A binder to this site on the Fis family transcriptional regulator from an unclassified Caballeronia faces two kinds of chemistry at once. The surface is mostly helical, and its nonpolar side chains, which favor burial, lie beside charged ones that need water or a polar partner.

The target sequence is: MPAMSRHLKALFLPMDQSSVNQISLQFRLALETIRHGAGNRASAHCLAQVTLLTGFLTQAGHGLLETKFLDSVERQVSDLLDHGRDSGEWLFPQPLVEALTVIVNEHDRQLRETRLQAIVEASRRLDKLIRSSPAKQRLAGFDS

The starting binder is a nanobody with the sequence: EVQLVESGGGLVQAGGSLRLSCVASGIKVEDVDLAWYRQPPGNERDWVATILLLSKFYADSVKGRFTVSRDNAKNTLYLQMNSLEPEDTATYYCWDEDNEIWGQGTLVTVSS

The predicted pose of the binder on its target:
Amino acid sequence: MPAMSRHLKALFLPMDQSSVNQISLQFRLALETIRHGAGNRASAHCLAQVTLLTGFLTQAGHGLLETKFLDSVERQVSDLLDHGRDSGEWLFPQPLVEALTVIVNEHDRQLRETRLQAIVEASRRLDKLIRSSPAKQRLAGFDS
Amino acid sequence: EVQLVESGGGLVQAGGSLRLSCVASGIKVEDVDLAWYRQPPGNERDWVATILLLSKFYADSVKGRFTVSRDNAKNTLYLQMNSLEPEDTATYYCWDEDNEIWGQGTLVTVSS
Repeated sequence: MPAMSRHLKALFLPMDQSSVNQISLQFRLALETIRHGAGNRASAHCLAQVTLLTGFLTQAGHGLLETKFLDSVERQVSDLLDHGRDSGEWLFPQPLVEALTVIVNEHDRQLRETRLQAIVEASRRLDKLIRSSPAKQRLAGFDS
Repeated sequence: EVQLVESGGGLVQAGGSLRLSCVASGIKVEDVDLAWYRQPPGNERDWVATILLLSKFYADSVKGRFTVSRDNAKNTLYLQMNSLEPEDTATYYCWDEDNEIWGQGTLVTVSS
């Protein structure tokens, strides 16, 4: 973000509710897919992305979940992505579905309450991770 | 050397549409975080839209009317502007967030 003016007012306010609803819908659809036992590569990668974004925002001071919880979910999703890529099986254990529900709900709150600038920065951090790391690219949904 | 060159500005009636282009050189548009800003006459530069790898963000004032996109083959960033209002009158700039480079700007005038 350029530091030219403190009059970048849209970035200092949370995004509008319609935009939050549109973004959250994608994560909630992925969550519903795994709840119904229909998990696949796309839904798993979508849920990996929301887990990472929730963690980045929490590290930036905008989160209510404990770091241990977030780290545990990130590891479980990473393992599931590796297993799914190797075997074609995209099964989510019920405790992980429950944990991901907590994360999706927290991310929805973060989108509604956090200034847009912080949301954009977390998203930039995800993009740089994807571009710089094959292992993180697999976690975030990009495979070779 | 990174360069951004905007084009497509002009005079348009309220309610009309216009597509701005930003042609990049020295970078690939798919590899950097890019944004559109605008500067209304006599005012400071305001953020309009940002396009990232996985996401797009818009200022509230343009949400639903403007769309940011890329054409990787042409190495070009676009801003599609629909339902234009006189308040959209400004010089529009593209911005490379990673290299901190501005384009020269293209003027859009929306008449009532």

Residues are numbered sequentially along each chain, not by an antibody scheme. No experiments underlie this account, and structures and binding effects alike are computational predictions.

In the starting model, the binder's CDR2 residues Leu52, Leu53, Leu54 and Phe57 lie against the target's helices, along with framework Trp47. Binder Asp33 in CDR1 and Asp98 in CDR3 face a basic patch formed by target Arg124, Lys128 and Arg131. Each design is made from the best design so far and compared with it.

The Ala59Leu design is predicted to be affinity-enhancing, and the substitution is carried forward. At this CDR2 position, alanine and leucine both merely graze target Ala10. The larger side chain may cover more nonpolar surface, but the contacts do not explain the gain.

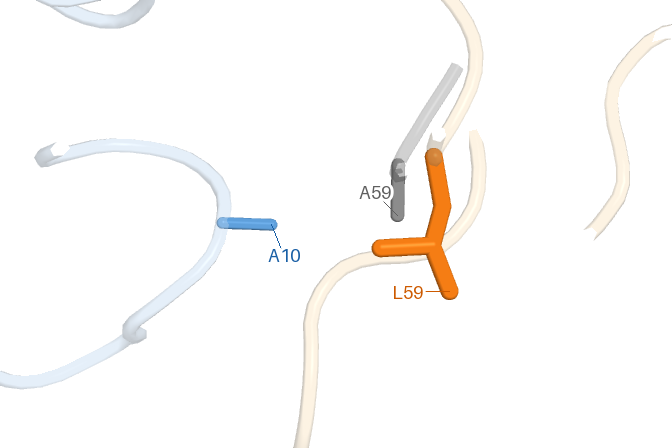
Ala59Leu beside target Ala10, with the old side chain in gray, the new one in orange and target residues in blue. Each close-up shows one of several predicted models, with close polar atoms joined by dashes; the text counts only contacts that most of the models share.

Consider next Asp33Tyr/Glu100Asp, which is predicted to hurt binding greatly. Tyr33 rests against target Arg124, Asp127 and Lys128 and hydrogen-bonds to the Lys128 backbone, but it gives up the aspartate's salt bridges to Arg124, Lys128 and Arg131. Binder Asp98 also loses its bridge to Arg124. Since CDR3 position 100 has no lasting target contact in either form, lost charge pairing is the likelier cause.

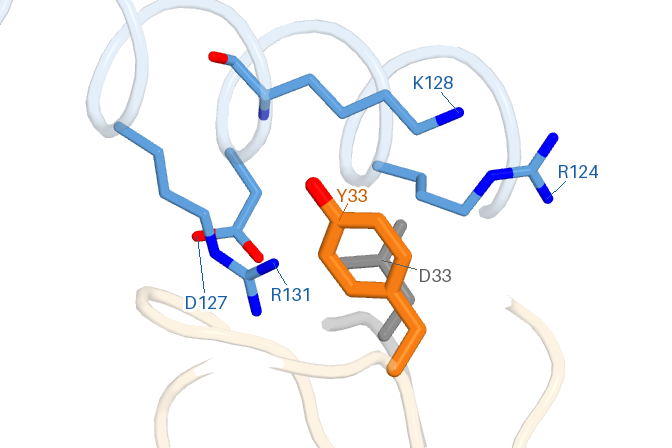
Asp33Tyr with target Arg124, Asp127, Lys128 and Arg131.

If Glu30Gln/Asp31Glu is introduced, binding is expected to weaken. In CDR1, Glu30 makes a backbone hydrogen bond to target Arg131, whereas Gln30 only brushes that residue, as position 31 does before and after. A shifted loop or the removal of a negative charge could be responsible, and the two substitutions cannot be separated.

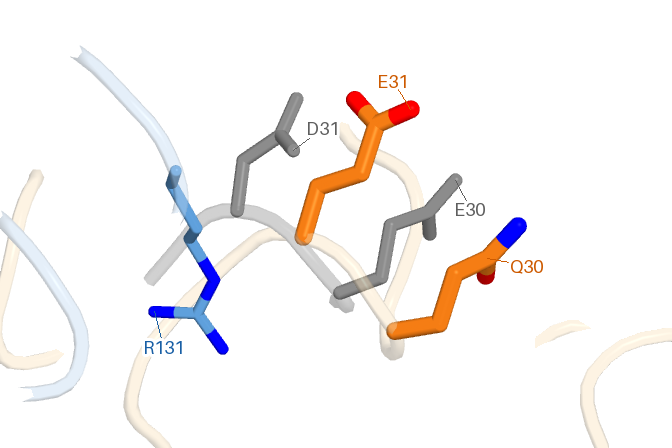
Glu30Gln/Asp31Glu beside target Arg131.

With Leu52Met/Leu53Ile in place, the modelled binder falls far short of the best design so far. Leu52 ordinarily sits against target Ser123 and Arg124, while Leu53 contacts target Asp127 and Ile130 and makes a backbone hydrogen bond to Asp127. The variant cannot be placed reliably on the target. Both replacements are hydrophobic, which suggests that shape matters at one or both of these CDR2 positions.

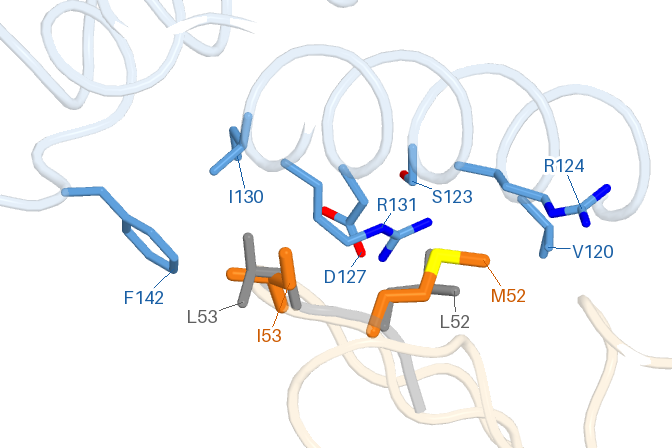
Leu52Met/Leu53Ile among target residues including Ser123, Arg124, Asp127 and Ile130.

As a result of Leu52Glu/Leu59Ile, much of the predicted affinity is lost. No dependable complex emerges, so only the earlier contacts offer guidance. Glutamate might seem suited to target Arg124, but it puts a charge where leucine packs, near target Asp127. That plausibly costs more than altering the marginal contact between binder position 59 and target Ala10.

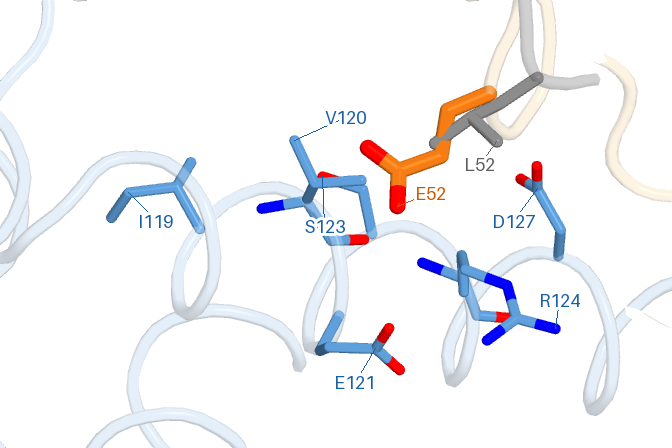
Leu52Glu laid onto the earlier design's pose, near target Val120, Ser123, Arg124 and Asp127.

The Phe57Arg design is computed to be strongly affinity-lowering. The CDR2 phenylalanine lies on a largely nonpolar surface made by target Met15, Leu116, Ile119, Val120 and Ser123. The variant's binding geometry is uncertain, but this patch probably offers arginine little compensation for shedding its water.

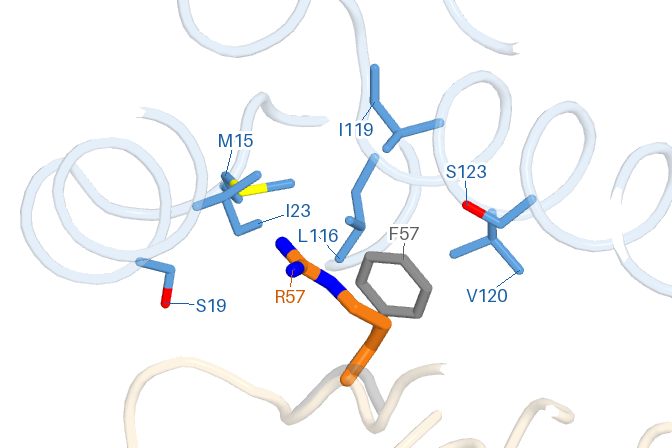
Phe57Arg superimposed on the earlier pose, with target Met15, Leu116, Ile119, Val120 and Ser123.

We turn to Asp33Arg/Asp98Tyr, which severely impairs predicted binding. Both aspartates form salt bridges with target Arg124 and Lys128, and Asp33 also reaches Arg131. The variant has no well-defined bound arrangement. Reversing one charge and removing the other would be expected to turn attraction to the basic patch into repulsion.

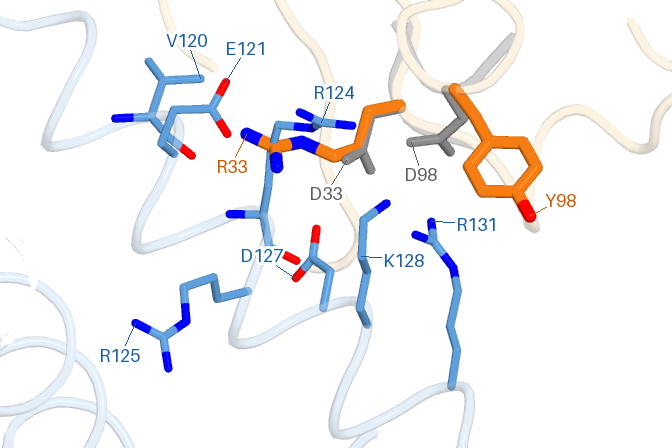
Asp33Arg/Asp98Tyr laid onto the earlier pose, facing target Arg124, Asp127, Lys128 and Arg131.

If the binder receives Asp31Ser/Asp33Asn, binding is predicted to weaken sharply. Its position on the target becomes uncertain as well. Asp31 has only a glancing contact with target Arg131, so suspicion falls on position 33, where asparagine retains aspartate's size but cannot form salt bridges. Removing the charge at position 31 may also contribute.

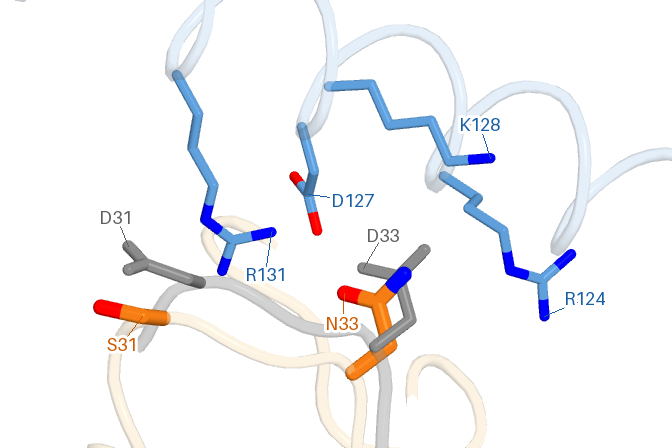
Asp31Ser/Asp33Asn with target Arg124, Asp127, Lys128 and Arg131.

With Leu53Phe in place, the binder is predicted to underperform the best design so far. Phenylalanine keeps the backbone hydrogen bond to target Asp127 and the packing against Asp127 and Ile130, and it also reaches target Phe142. Binder Leu54 even gains a backbone hydrogen bond to Asp127. These contacts do not account for the decline, a reminder that touching more of the target need not improve a design.

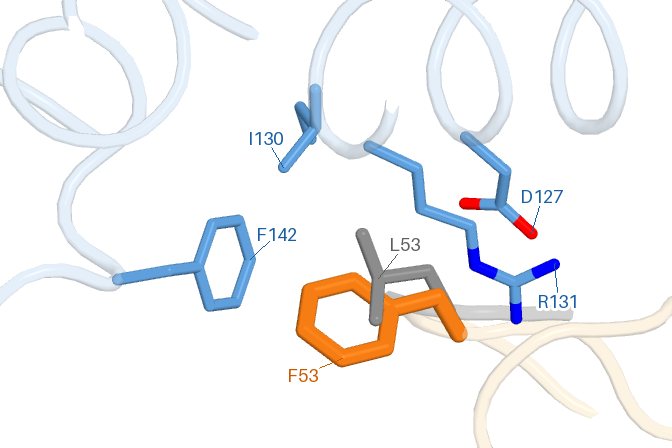
Leu53Phe with target Asp127, Ile130, Arg131 and Phe142.

As a result of Leu52Gln/Leu53Lys, computed affinity drops steeply. The model settles on no trustworthy orientation. The leucines cover the target helix from Ser123 to Ile130, and a polar amide and a charged amine are presumably costlier to bury there, despite the chance for lysine to pair with target Asp127.

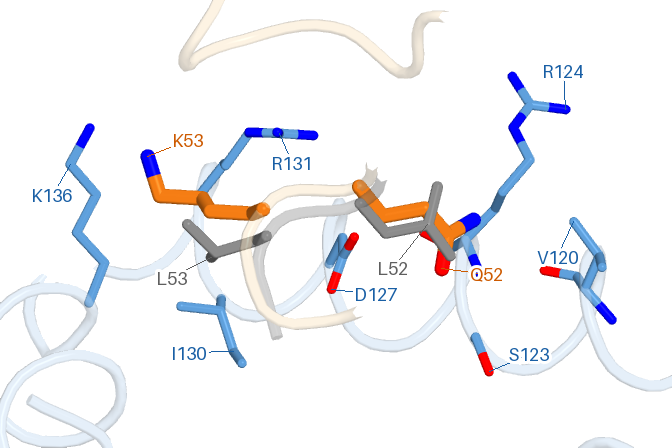
Leu52Gln/Leu53Lys superimposed on the earlier pose, near target Ser123, Arg124, Asp127 and Ile130.

The Asp33Trp design is classed by prediction as strongly affinity-lowering. A bulky neutral ring replaces the carboxylate that pairs with target Arg124, Lys128 and Arg131, and its own contacts cannot be assigned with confidence. This substitution isolates position 33, and the result fits the tyrosine, arginine and asparagine designs in suggesting a need for negative charge.

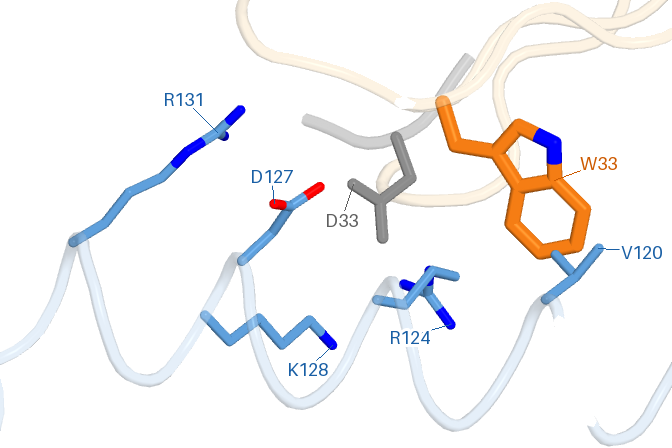
Asp33Trp with target Val120, Arg124, Asp127, Lys128 and Arg131.

Consider now Glu97Tyr, which is predicted to help binding greatly and is carried forward. Both side chains at this CDR3 position lie against target Arg124, but the glutamate makes no salt bridge with it. An aromatic ring may give the arginine a broader surface and a cation–π interaction, although the unchanged contact partner does not establish this.

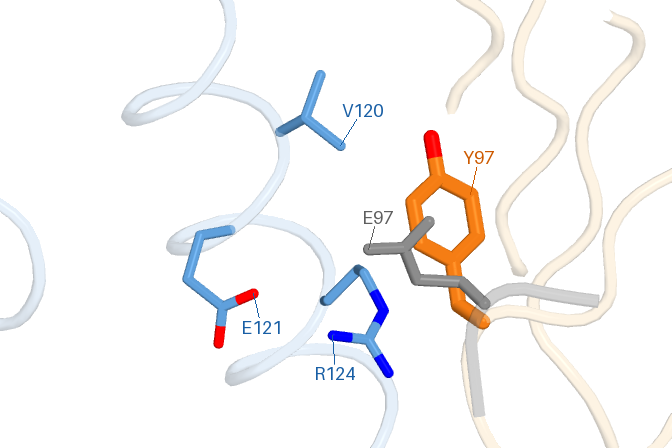
Glu97Tyr with target Val120, Glu121 and Arg124.

If Thr50Ala/Leu59Met is introduced, binding is expected to improve, and both CDR2 substitutions are retained. Ala50 gives up threonine's faint contact with target Val120, while Met59 settles against target Ala10, which leucine only skims. Binder Asp33 also comes to rest against target Asp127. The flexible methionine may fit this spot better, but neither substitution is tested alone.

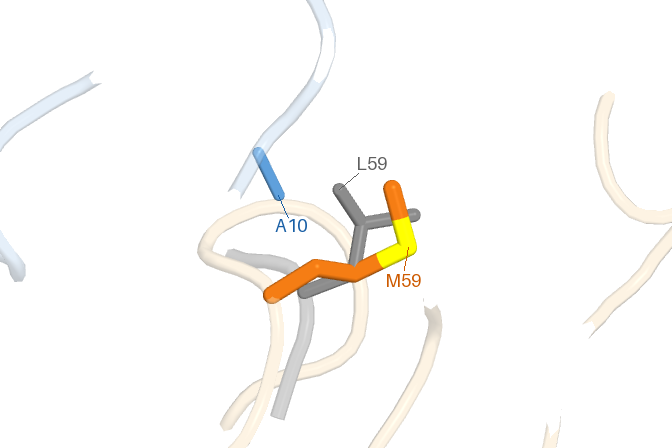
Leu59Met beside target Ala10.

With Leu53Asp in place, predicted binding is far poorer than for the best design so far. In that design, Leu53 lies against target Asp127, Ile130 and Arg131, whereas the variant yields no reliable complex. Aspartate probably sacrifices nonpolar contact with Ile130 and brings a like charge toward Asp127, costs that nearby Arg131 does not seem to offset.

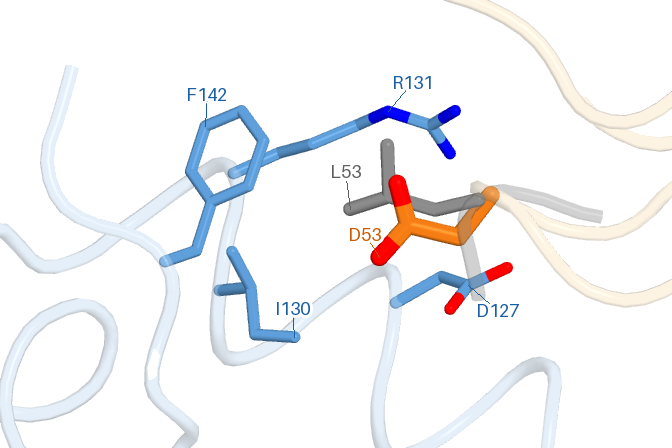
Leu53Asp laid onto the earlier pose, with target Asp127, Ile130, Arg131 and Phe142.

As a result of Glu30Asp/Leu54Pro, a great deal of modelled affinity is lost. Glu30 supplies a backbone hydrogen bond to target Arg131, and Leu54 nestles against target Gln49, Leu126 and Ile130. Proline would shorten that reach and could distort CDR2. This remains an inference, since the variant's placement is unresolved and position 30 changes too.

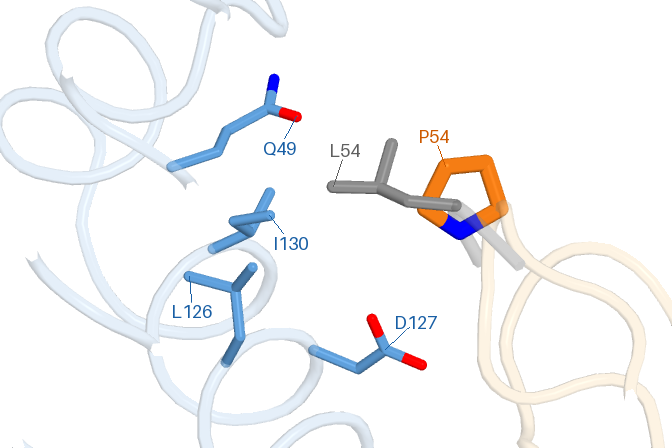
Leu54Pro superimposed on the earlier pose, with target Gln49, Leu126, Asp127 and Ile130.

The Met59Ala/Tyr97Asp design is predicted to be strongly affinity-lowering. It shortens the side chains that meet target Ala10 and Arg124, respectively, and no convincing binding mode is found. Either loss of packing could matter, and offering Arg124 another acid is apparently not enough to compensate.

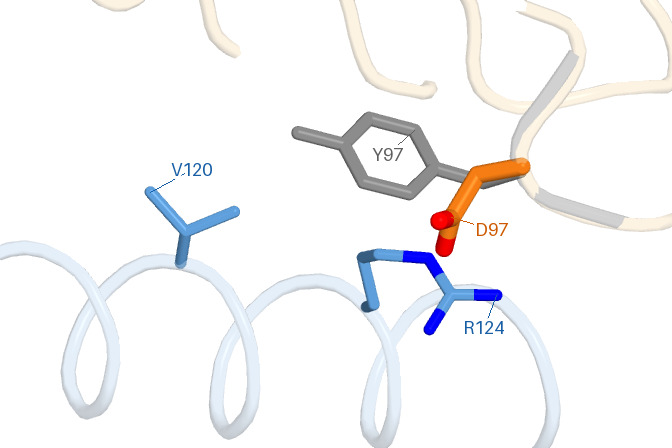
Tyr97Asp laid onto the earlier pose, beside target Val120 and Arg124.

We turn to Tyr97Leu, which greatly harms predicted binding. Leucine still lies against target Arg124, but binder Asp31 loses a backbone hydrogen bond to target Arg131, and binder Asp33 loses its packing against target Asp127. Taken with the glutamate and aspartate designs, this suggests that tyrosine supplies more than hydrophobicity, perhaps a flat aromatic face that also helps to seat CDR1.

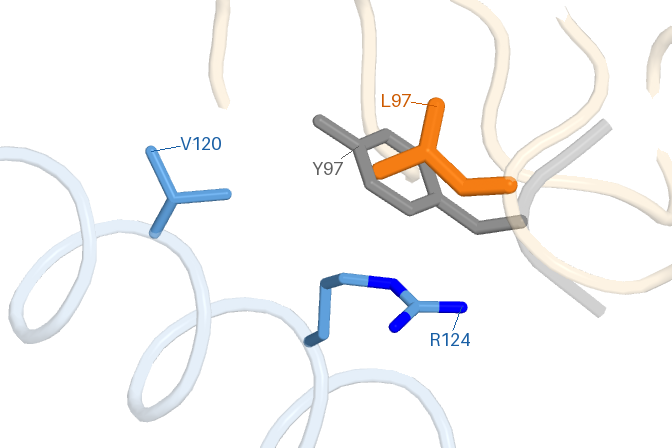
Tyr97Leu beside target Val120 and Arg124.

The best design overall carries Thr50Ala/Ala59Met/Glu97Tyr relative to the start. It is predicted to bind far better than the starting nanobody, and its interface is modelled with confidence.

Its sequence is: EVQLVESGGGLVQAGGSLRLSCVASGIKVEDVDLAWYRQPPGNERDWVAAILLLSKFYMDSVKGRFTVSRDNAKNTLYLQMNSLEPEDTATYYCWDYDNEIWGQGTLVTVSS

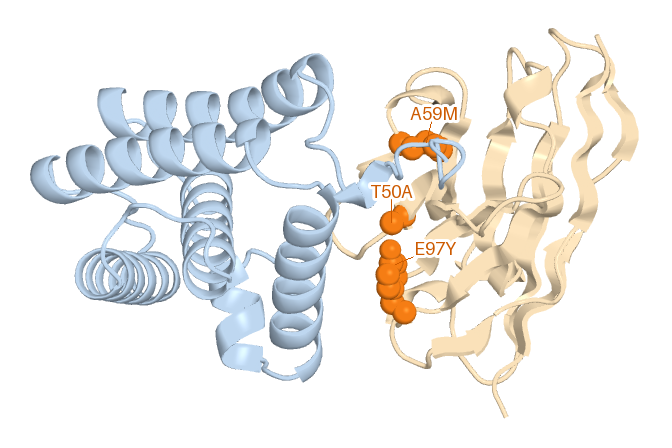
The whole final complex, with the target in pale blue, the binder in pale orange and the side chains of Thr50Ala/Ala59Met/Glu97Tyr as orange spheres.

The predictions favor a binder that covers this target's helices with closely fitting nonpolar side chains. Binder Phe57 occupies the patch around target Met15, Leu116 and Ile119, and leucines at binder positions 52, 53 and 54 follow the helix from target Ser123 to Ile130. Met59, favored in combination with Ala50, extends the packing to target Ala10. In the framework, Trp47 meets target Ala10, Leu11 and Leu116, Glu44 and Asp46 pair with target Lys9, and Lys63 hydrogen-bonds to target Ser19, although no substitution tests these contacts.

At the basic patch, the predictions favor aspartate at binder position 33, pairing with target Arg124 and Arg131, and tyrosine at position 97 against Arg124. Binder Glu30, Asp31 and Asp98 also appear worth keeping, though each is changed only alongside another residue. The changes to avoid, on this computed evidence, are removing the charge at position 33, replacing the ring at 97 with an acid or leucine, and placing polar residues, charges or proline at the nonpolar CDR2 contacts. Even the hydrophobic replacements tried at 52 and 53 are disfavored, so the site appears to select for shape as well as chemistry.